Client: The target is the ricin B-type lectin domain of Ricinus communis agglutinin: PEPIVRIVGRNGLCVDVTGEEFFDGNPIQLWPCKSNTDWNQLWTLRKDSTIRSNGKCLTISKSSPRQQVVIYNCSTATVGATRWQIWDNRTIINPRSGLVLAATSGNSGTKLTVQTNIYAVSQGWLPT

The starting design is a 77-residue minibinder: SVEYISWEDIDRILEIMAARIPRMSPEDREELSALANNMNEAWEAGGQEGIDAWVEGLSESERRLYESVLAEFEALR

Predicted structure:
Amino acid sequence: PEPIVRIVGRNGLCVDVTGEEFFDGNPIQLWPCKSNTDWNQLWTLRKDSTIRSNGKCLTISKSSPRQQVVIYNCSTATVGATRWQIWDNRTIINPRSGLVLAATSGNSGTKLTVQTNIYAVSQGWLPT
Amino acid sequence: SVEYISWEDIDRILEIMAARIPRMSPEDREELSALANNMNEAWEAGGQEGIDAWVEGLSESERRLYESVLAEFEALR
């Protein structure tokens, strides 16, 4: 079955749907990890390579570096924008773009982007 | 020194760094990865002025490595 996880990044902060709002295009951020059942930090790792919170997809806004990662309707998003691979070295990569999930700051509220894989702590993610 | 660094220039410099990292010793990989991360953070925070200030603070080994990357970037322009 498909695991439901929190995704922990730099400084022990979690991948979080900003403000618990799930409108299409809402930014994904780093935020203090919750221990409750709120949906906005719970991610289902689907067999189709999508990563979903509250039924919506972790999605790149554009296939270029520094572009935001957002929550978006899985059915209407561009197919390649919603696909991710989680590697053993804690990298989360979007195969179409070749770019990886990144947080260029370690502060709460930092919006997540895609970036060139430089193997940095800003790009290390642990599903728990 | 470098006249203007565009968003595309920063990304190309990062790509040069990224290409080198897998070919380096474990110790050298860590230094270059940190350098790349810190350069990107300086750019995000302050653009050209951010980079200029960051460059002034580099150690001798960091500066040598950074200048090697810039030389490759300039050669590829």

How does it sit?

Consultant: Every structure and outcome here is computed, with no measurements behind it. Two binder helices lie against a mostly loop-built surface. The binder's Trp7, Asp11, Asn40 and Glu44 surround target Arg66. Its Ile21, Pro22, Ser33, Ala36 and Asn37 meet the target loop from Ile118 to Ser122, and its Glu41 pairs with target Arg10.

Client: The first step is W7Q, E15D and E41S. Trp7 rests on target Arg66, Glu15 grazes target Thr116, and Glu41 has that salt bridge. Is binding preserved?

Consultant: No, predicted binding is reduced, so the start remains the baseline. No reliable pose emerges. Losing the aromatic ring or the charge pair could be responsible.

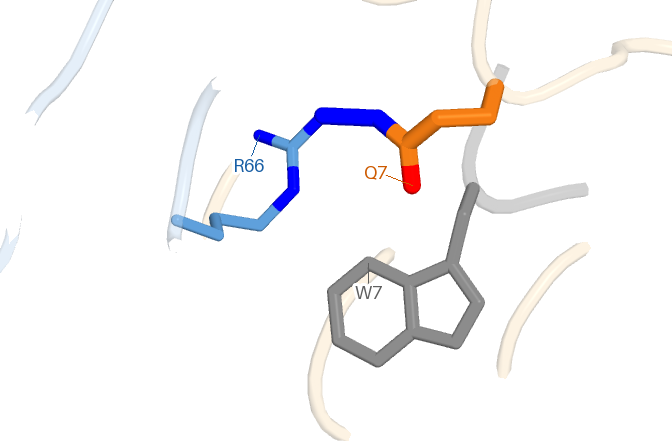
W7Q beside target Arg66, with the old side chain gray, the new one orange and target residues blue. Dashes in these pictures mark polar contacts in a single prediction; the discussion ignores those that don't recur across predictions.

Client: Ala18 lightly touches target residues Thr116 through Tyr119. With A18R, would the complex be more or less stable?

Consultant: Less stable, by prediction, with no dependable placement. Arginine probably needs more room than the loop leaves.

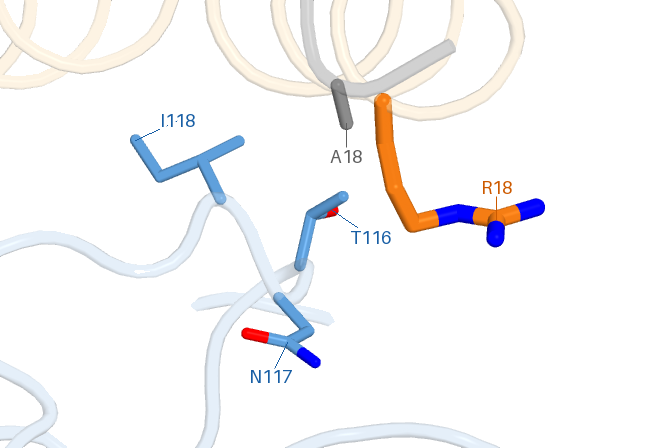
A18R with target Thr116, Asn117 and Ile118.

Client: Asp11 and Glu44 both form salt bridges with target Arg66, and Asp11 also meets target Pro65. Does the D11E, E44K variant retain less affinity?

Consultant: Yes, it is predicted to retain less. Its pose is uncertain, but lysine may repel the arginine that glutamate attracts.

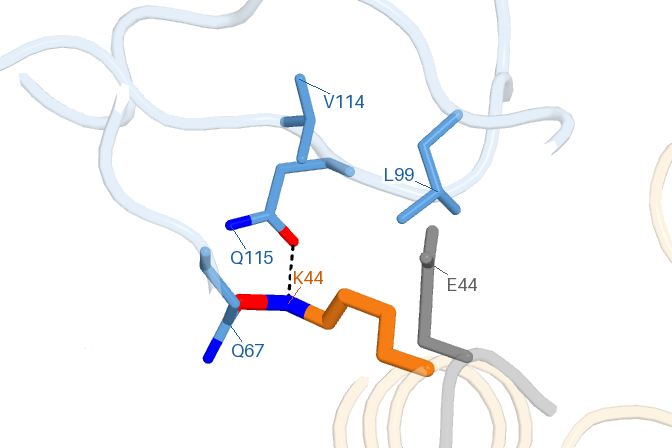
E44K, old binder overlaid on the new pose, with target Gln67, Leu99, Val114 and Gln115.

Client: Ile10 grazes target Arg66, Ala18 skims the loop, and Asn37 contacts target Ala120 and Ser122. Are I10M, A18G and N37E together a gain or a loss?

Consultant: A large predicted gain, and the new baseline. Glu37 keeps both contacts, adding a salt bridge to target Arg10 and a hydrogen bond to Ser122's backbone. Binder Leu14 and Glu15 now settle against target Thr116, while Met10 and Gly18 touch only lightly. Glycine may let the helix approach more closely, but no single change can take the credit.

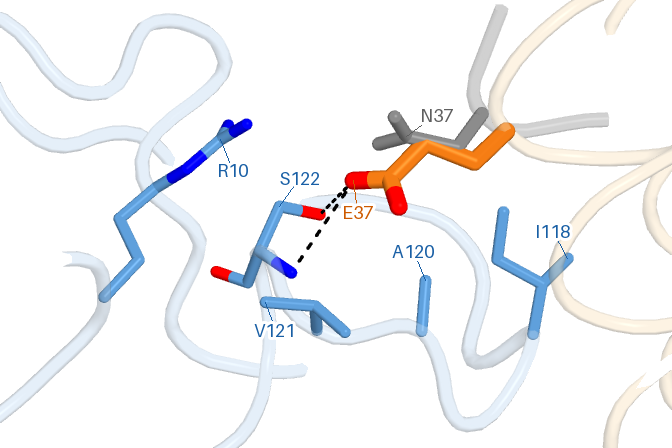
N37E with target Arg10, Ala120 and Ser122.

Client: Gly18 skims the loop, and Ile21 lies against target Ile118 and Tyr119. Do G18L and I21W improve binding?

Consultant: No, modelled binding is far worse. There is no trustworthy pose, though both larger side chains plausibly crowd the loop.

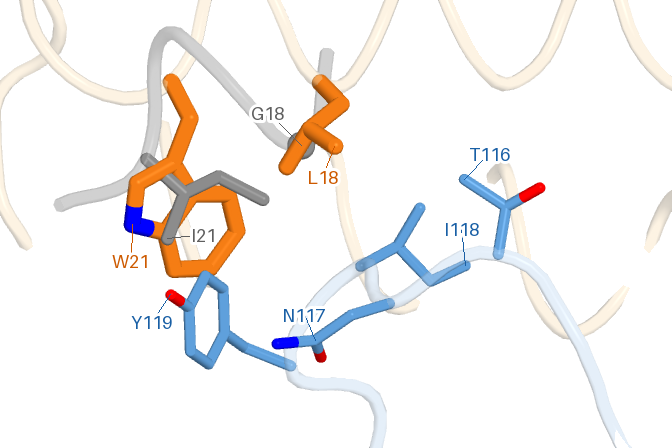
G18L and I21W with target Thr116 through Tyr119.

Client: Met17 has no consistent target contact. Is binding preserved with M17F?

Consultant: Preserved and improved in the prediction, so this becomes the baseline. Phe17 brushes target Ile118, while binder Trp7 loses its packing against target Arg66. Those contacts hardly explain the gain; perhaps the ring steadies the binder's helices.

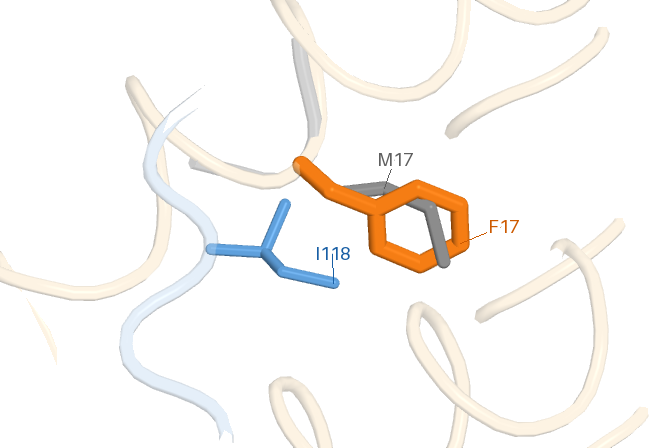
M17F with target Ile118.

Client: Pro22 rests on target Tyr119, Ser33 hydrogen-bonds to target Ile118's backbone, and Asn40 to target Arg66. What would P22V, S33I and N40H do to the complex's stability?

Consultant: It is predicted to fall sharply. Val22 still meets Tyr119, but Ile33 and His40 trade their hydrogen bonds for packing against target Ala120 and Gln115, respectively. Binder Ile21 and Ala36 also slip off Ile118. The lost bonds probably help align the helices.

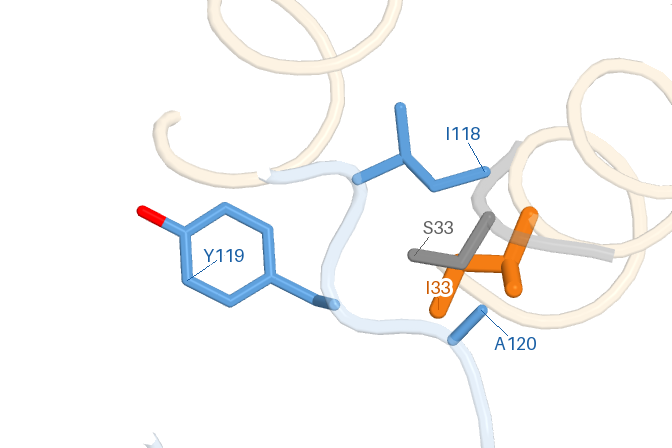
S33I with target Ile118, Tyr119 and Ala120.

Client: Glu15, Ala36 and Glu44 meet target Thr116, Ile118 and Arg66, respectively. Do E15S, A36I and E44R leave less affinity?

Consultant: Yes, far less is predicted, and the pose is unresolved. Crowding at position 36 and charge repulsion at 44 are both plausible.

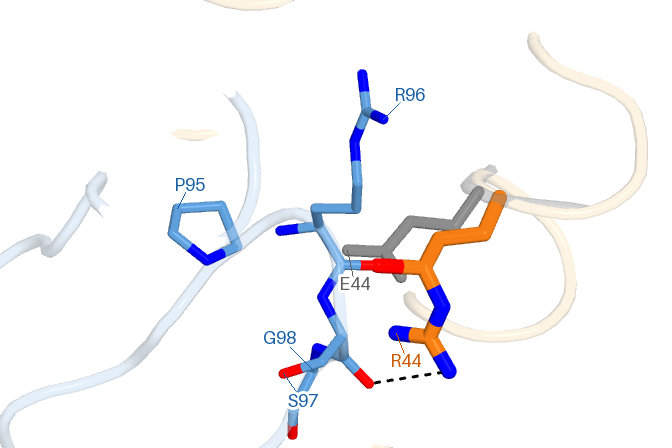
E44R, old binder overlaid on the new pose, with target Pro95 through Gly98.

Client: Met10 grazes target Arg66, Gly18 skims the loop, and Ser33 bonds to its backbone. Is M10W with G18Q and S33Y a gain or a loss?

Consultant: A large computed loss, without a credible pose. All three add bulk, and tyrosine probably cannot reproduce serine's short reach to the backbone.

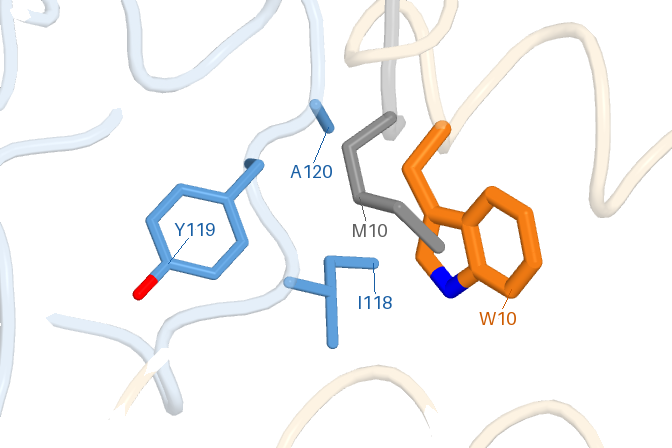
M10W, old binder overlaid on the new pose, with target Ile118, Tyr119 and Ala120.

Client: Asn40 hydrogen-bonds to target Arg66. Does N40D make binding better?

Consultant: No, predicted binding stays about the same, and the baseline keeps Asn40. Asp40 makes a salt bridge with Arg66, but a third acid around that arginine may add little.

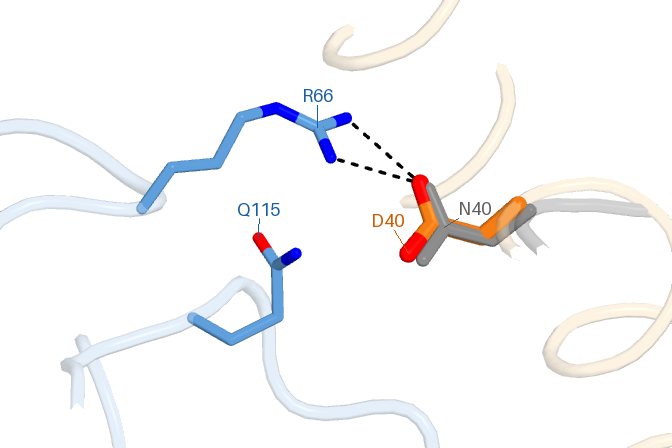
N40D with target Arg66 and Gln115.

Client: Asp11 contacts target Pro65 and Arg66, and Gly18 lies by the loop. Does binding survive D11Y and G18M?

Consultant: It is greatly reduced in the prediction, with no settled placement. Tyrosine gives up the charge pair, and methionine may overfill position 18.

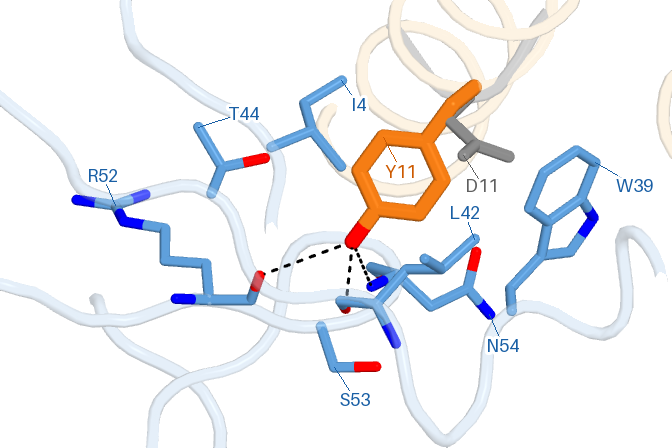
D11Y, old binder overlaid on the new pose, with target residues including Trp39, Leu42 and Arg52.

Client: Phe73, in the binder's fourth helix, makes no regular target contact. Would F73L make the complex more or less stable?

Consultant: Less stable, as modelled. Leu73 makes no regular contact either, yet binder Asn40 and Glu44 lose their bonds to target Arg66. Binder Trp7 engages that arginine and Leu14 reaches target Gln115, apparently without compensating. Altered internal packing may shift the binding helices.

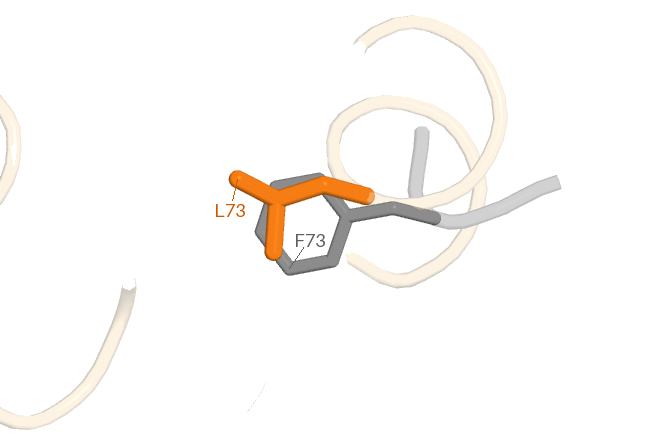
F73L, with no target residue near enough to draw.

Client: N40I and E44H replace the hydrogen bond and salt bridge partners of target Arg66 on the second helix. Is less affinity retained?

Consultant: Yes, far less is expected. Ile40 lies against target Ile118, and His44 only grazes target Thr104. Binder Ser33 and Glu37 gain polar contacts, but these seemingly cannot offset releasing Arg66 at both positions.

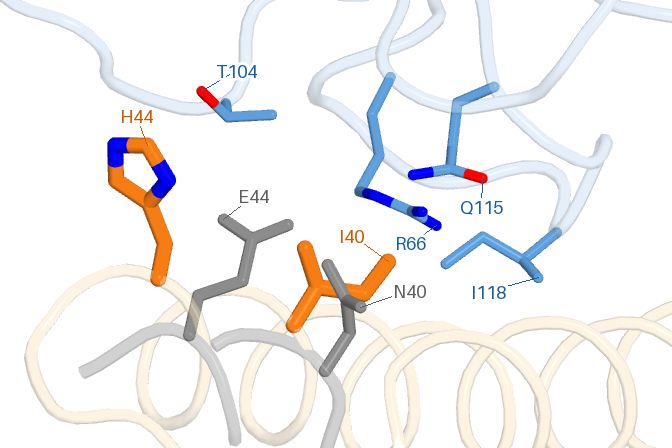
N40I and E44H with target Arg66, Thr104, Gln115 and Ile118.

Client: Ile21 touches target Ile118 and Tyr119, and Pro22 shares that tyrosine. Are I21A and P22R a gain or a loss?

Consultant: A predicted gain, carried forward as the baseline. Ala21 and Arg22 both lie against Tyr119, joined by binder Arg29, and binder Trp7 returns to target Arg66. The smaller alanine may make room for the long arginine side chains to flank the ring.

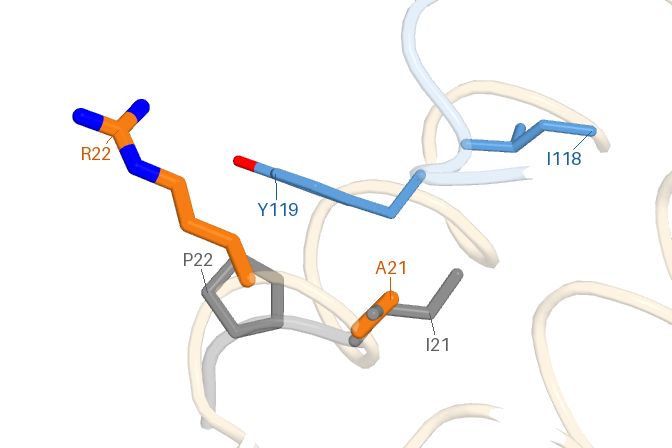
I21A and P22R with target Ile118 and Tyr119.

Client: Arg29 now touches target Tyr119, and Asn40 bonds to target Arg66. Do R29Q and N40L improve binding?

Consultant: No, computed binding is about level, so the baseline stands. Gln29 still meets Tyr119, while Leu40 merely brushes target Gln115. Binder Ala21, Ala36 and Glu37 lose some packing, so the contacts don't explain the tolerance.

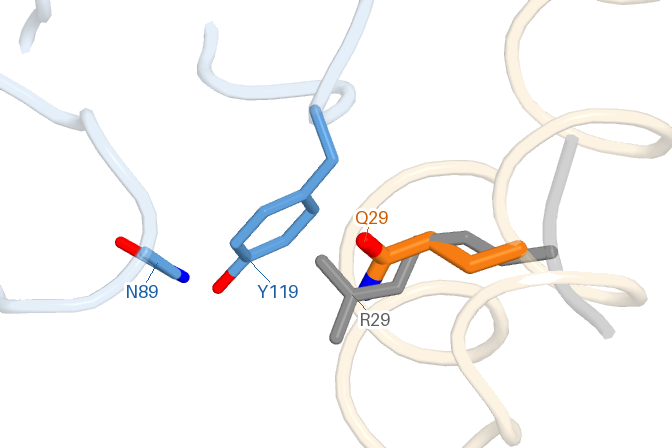
R29Q with target Asn89 and Tyr119.

Client: Trp43 has no persistent target contact, and Glu44 pairs with target Arg66. Is binding preserved with W43Y and E44D?

Consultant: Yes, essentially preserved in the prediction, and the baseline stays. Tyr43 remains uninvolved, and the shorter Asp44 just grazes target Arg66 and Thr104. Binder Glu37 and Glu41 pick up salt bridges to target Arg10, which may compensate.

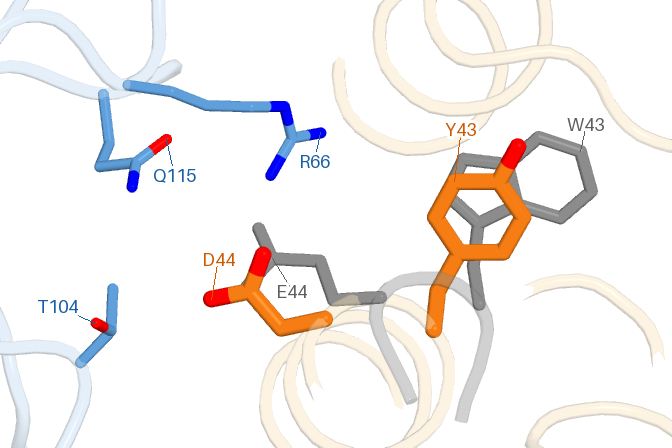
E44D and W43Y with target Arg66, Thr104 and Gln115.

Client: Phe17 brushes target Ile118, Ala36 sits against it, and Asn40 bonds to target Arg66. How stable would the complex be with F17L, A36Y and N40W?

Consultant: Far less stable, by prediction, with no reliable pose. Two large rings on the second helix probably hold it off the target.

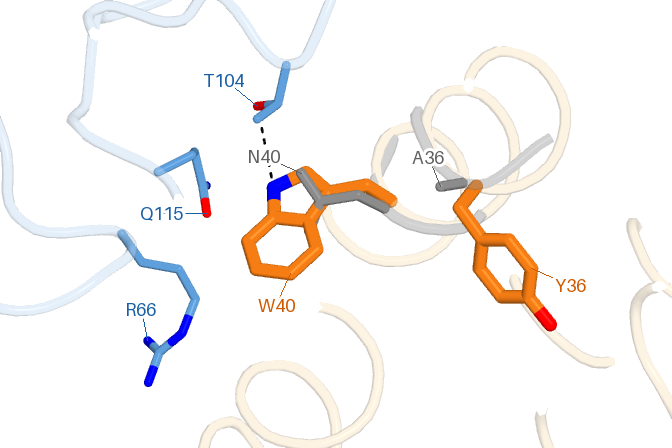
N40W and A36Y, old binder overlaid on the new pose, with target Arg66, Thr104 and Gln115.

Client: Which design is best overall?

Consultant: The one carrying I10M, M17F, A18G, I21A, P22R and N37E, predicted to bind far better than the start: SVEYISWEDMDRILEIFGARARRMSPEDREELSALAENMNEAWEAGGQEGIDAWVEGLSESERRLYESVLAEFEALR

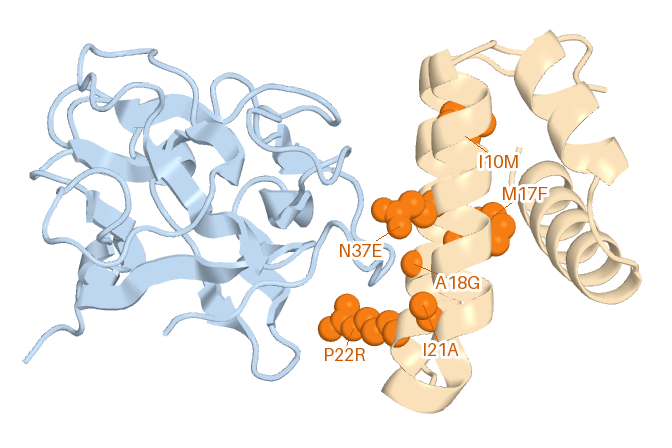
The final complex, target pale blue and binder pale orange, with side chains that differ from the start as orange spheres.

Client: What does this target want from a binder?

Consultant: The predictions favor a close fit along the target's Thr116 to Ser122 loop. Binder Leu14 and Glu15 cover Thr116, and Ala21, Arg22 and Arg29 surround Tyr119. Small residues suit binder positions 18 and 36, with serine at 33 to bond to the loop backbone and glutamate at 37 to reach Ser122. Phenylalanine is favored at 17 and 73 despite little or no direct contact.

Around target Arg66, they favor binder Trp7 for packing, acids at 11 and 44, and asparagine or aspartate at 40, although one variant tolerates leucine there. They disfavor bulk at 18, 33 or 36, positive charge at 44, and giving up the bonds from 40 and 44 together. Most of that rests on combined changes, so the advice for any one position is an inference.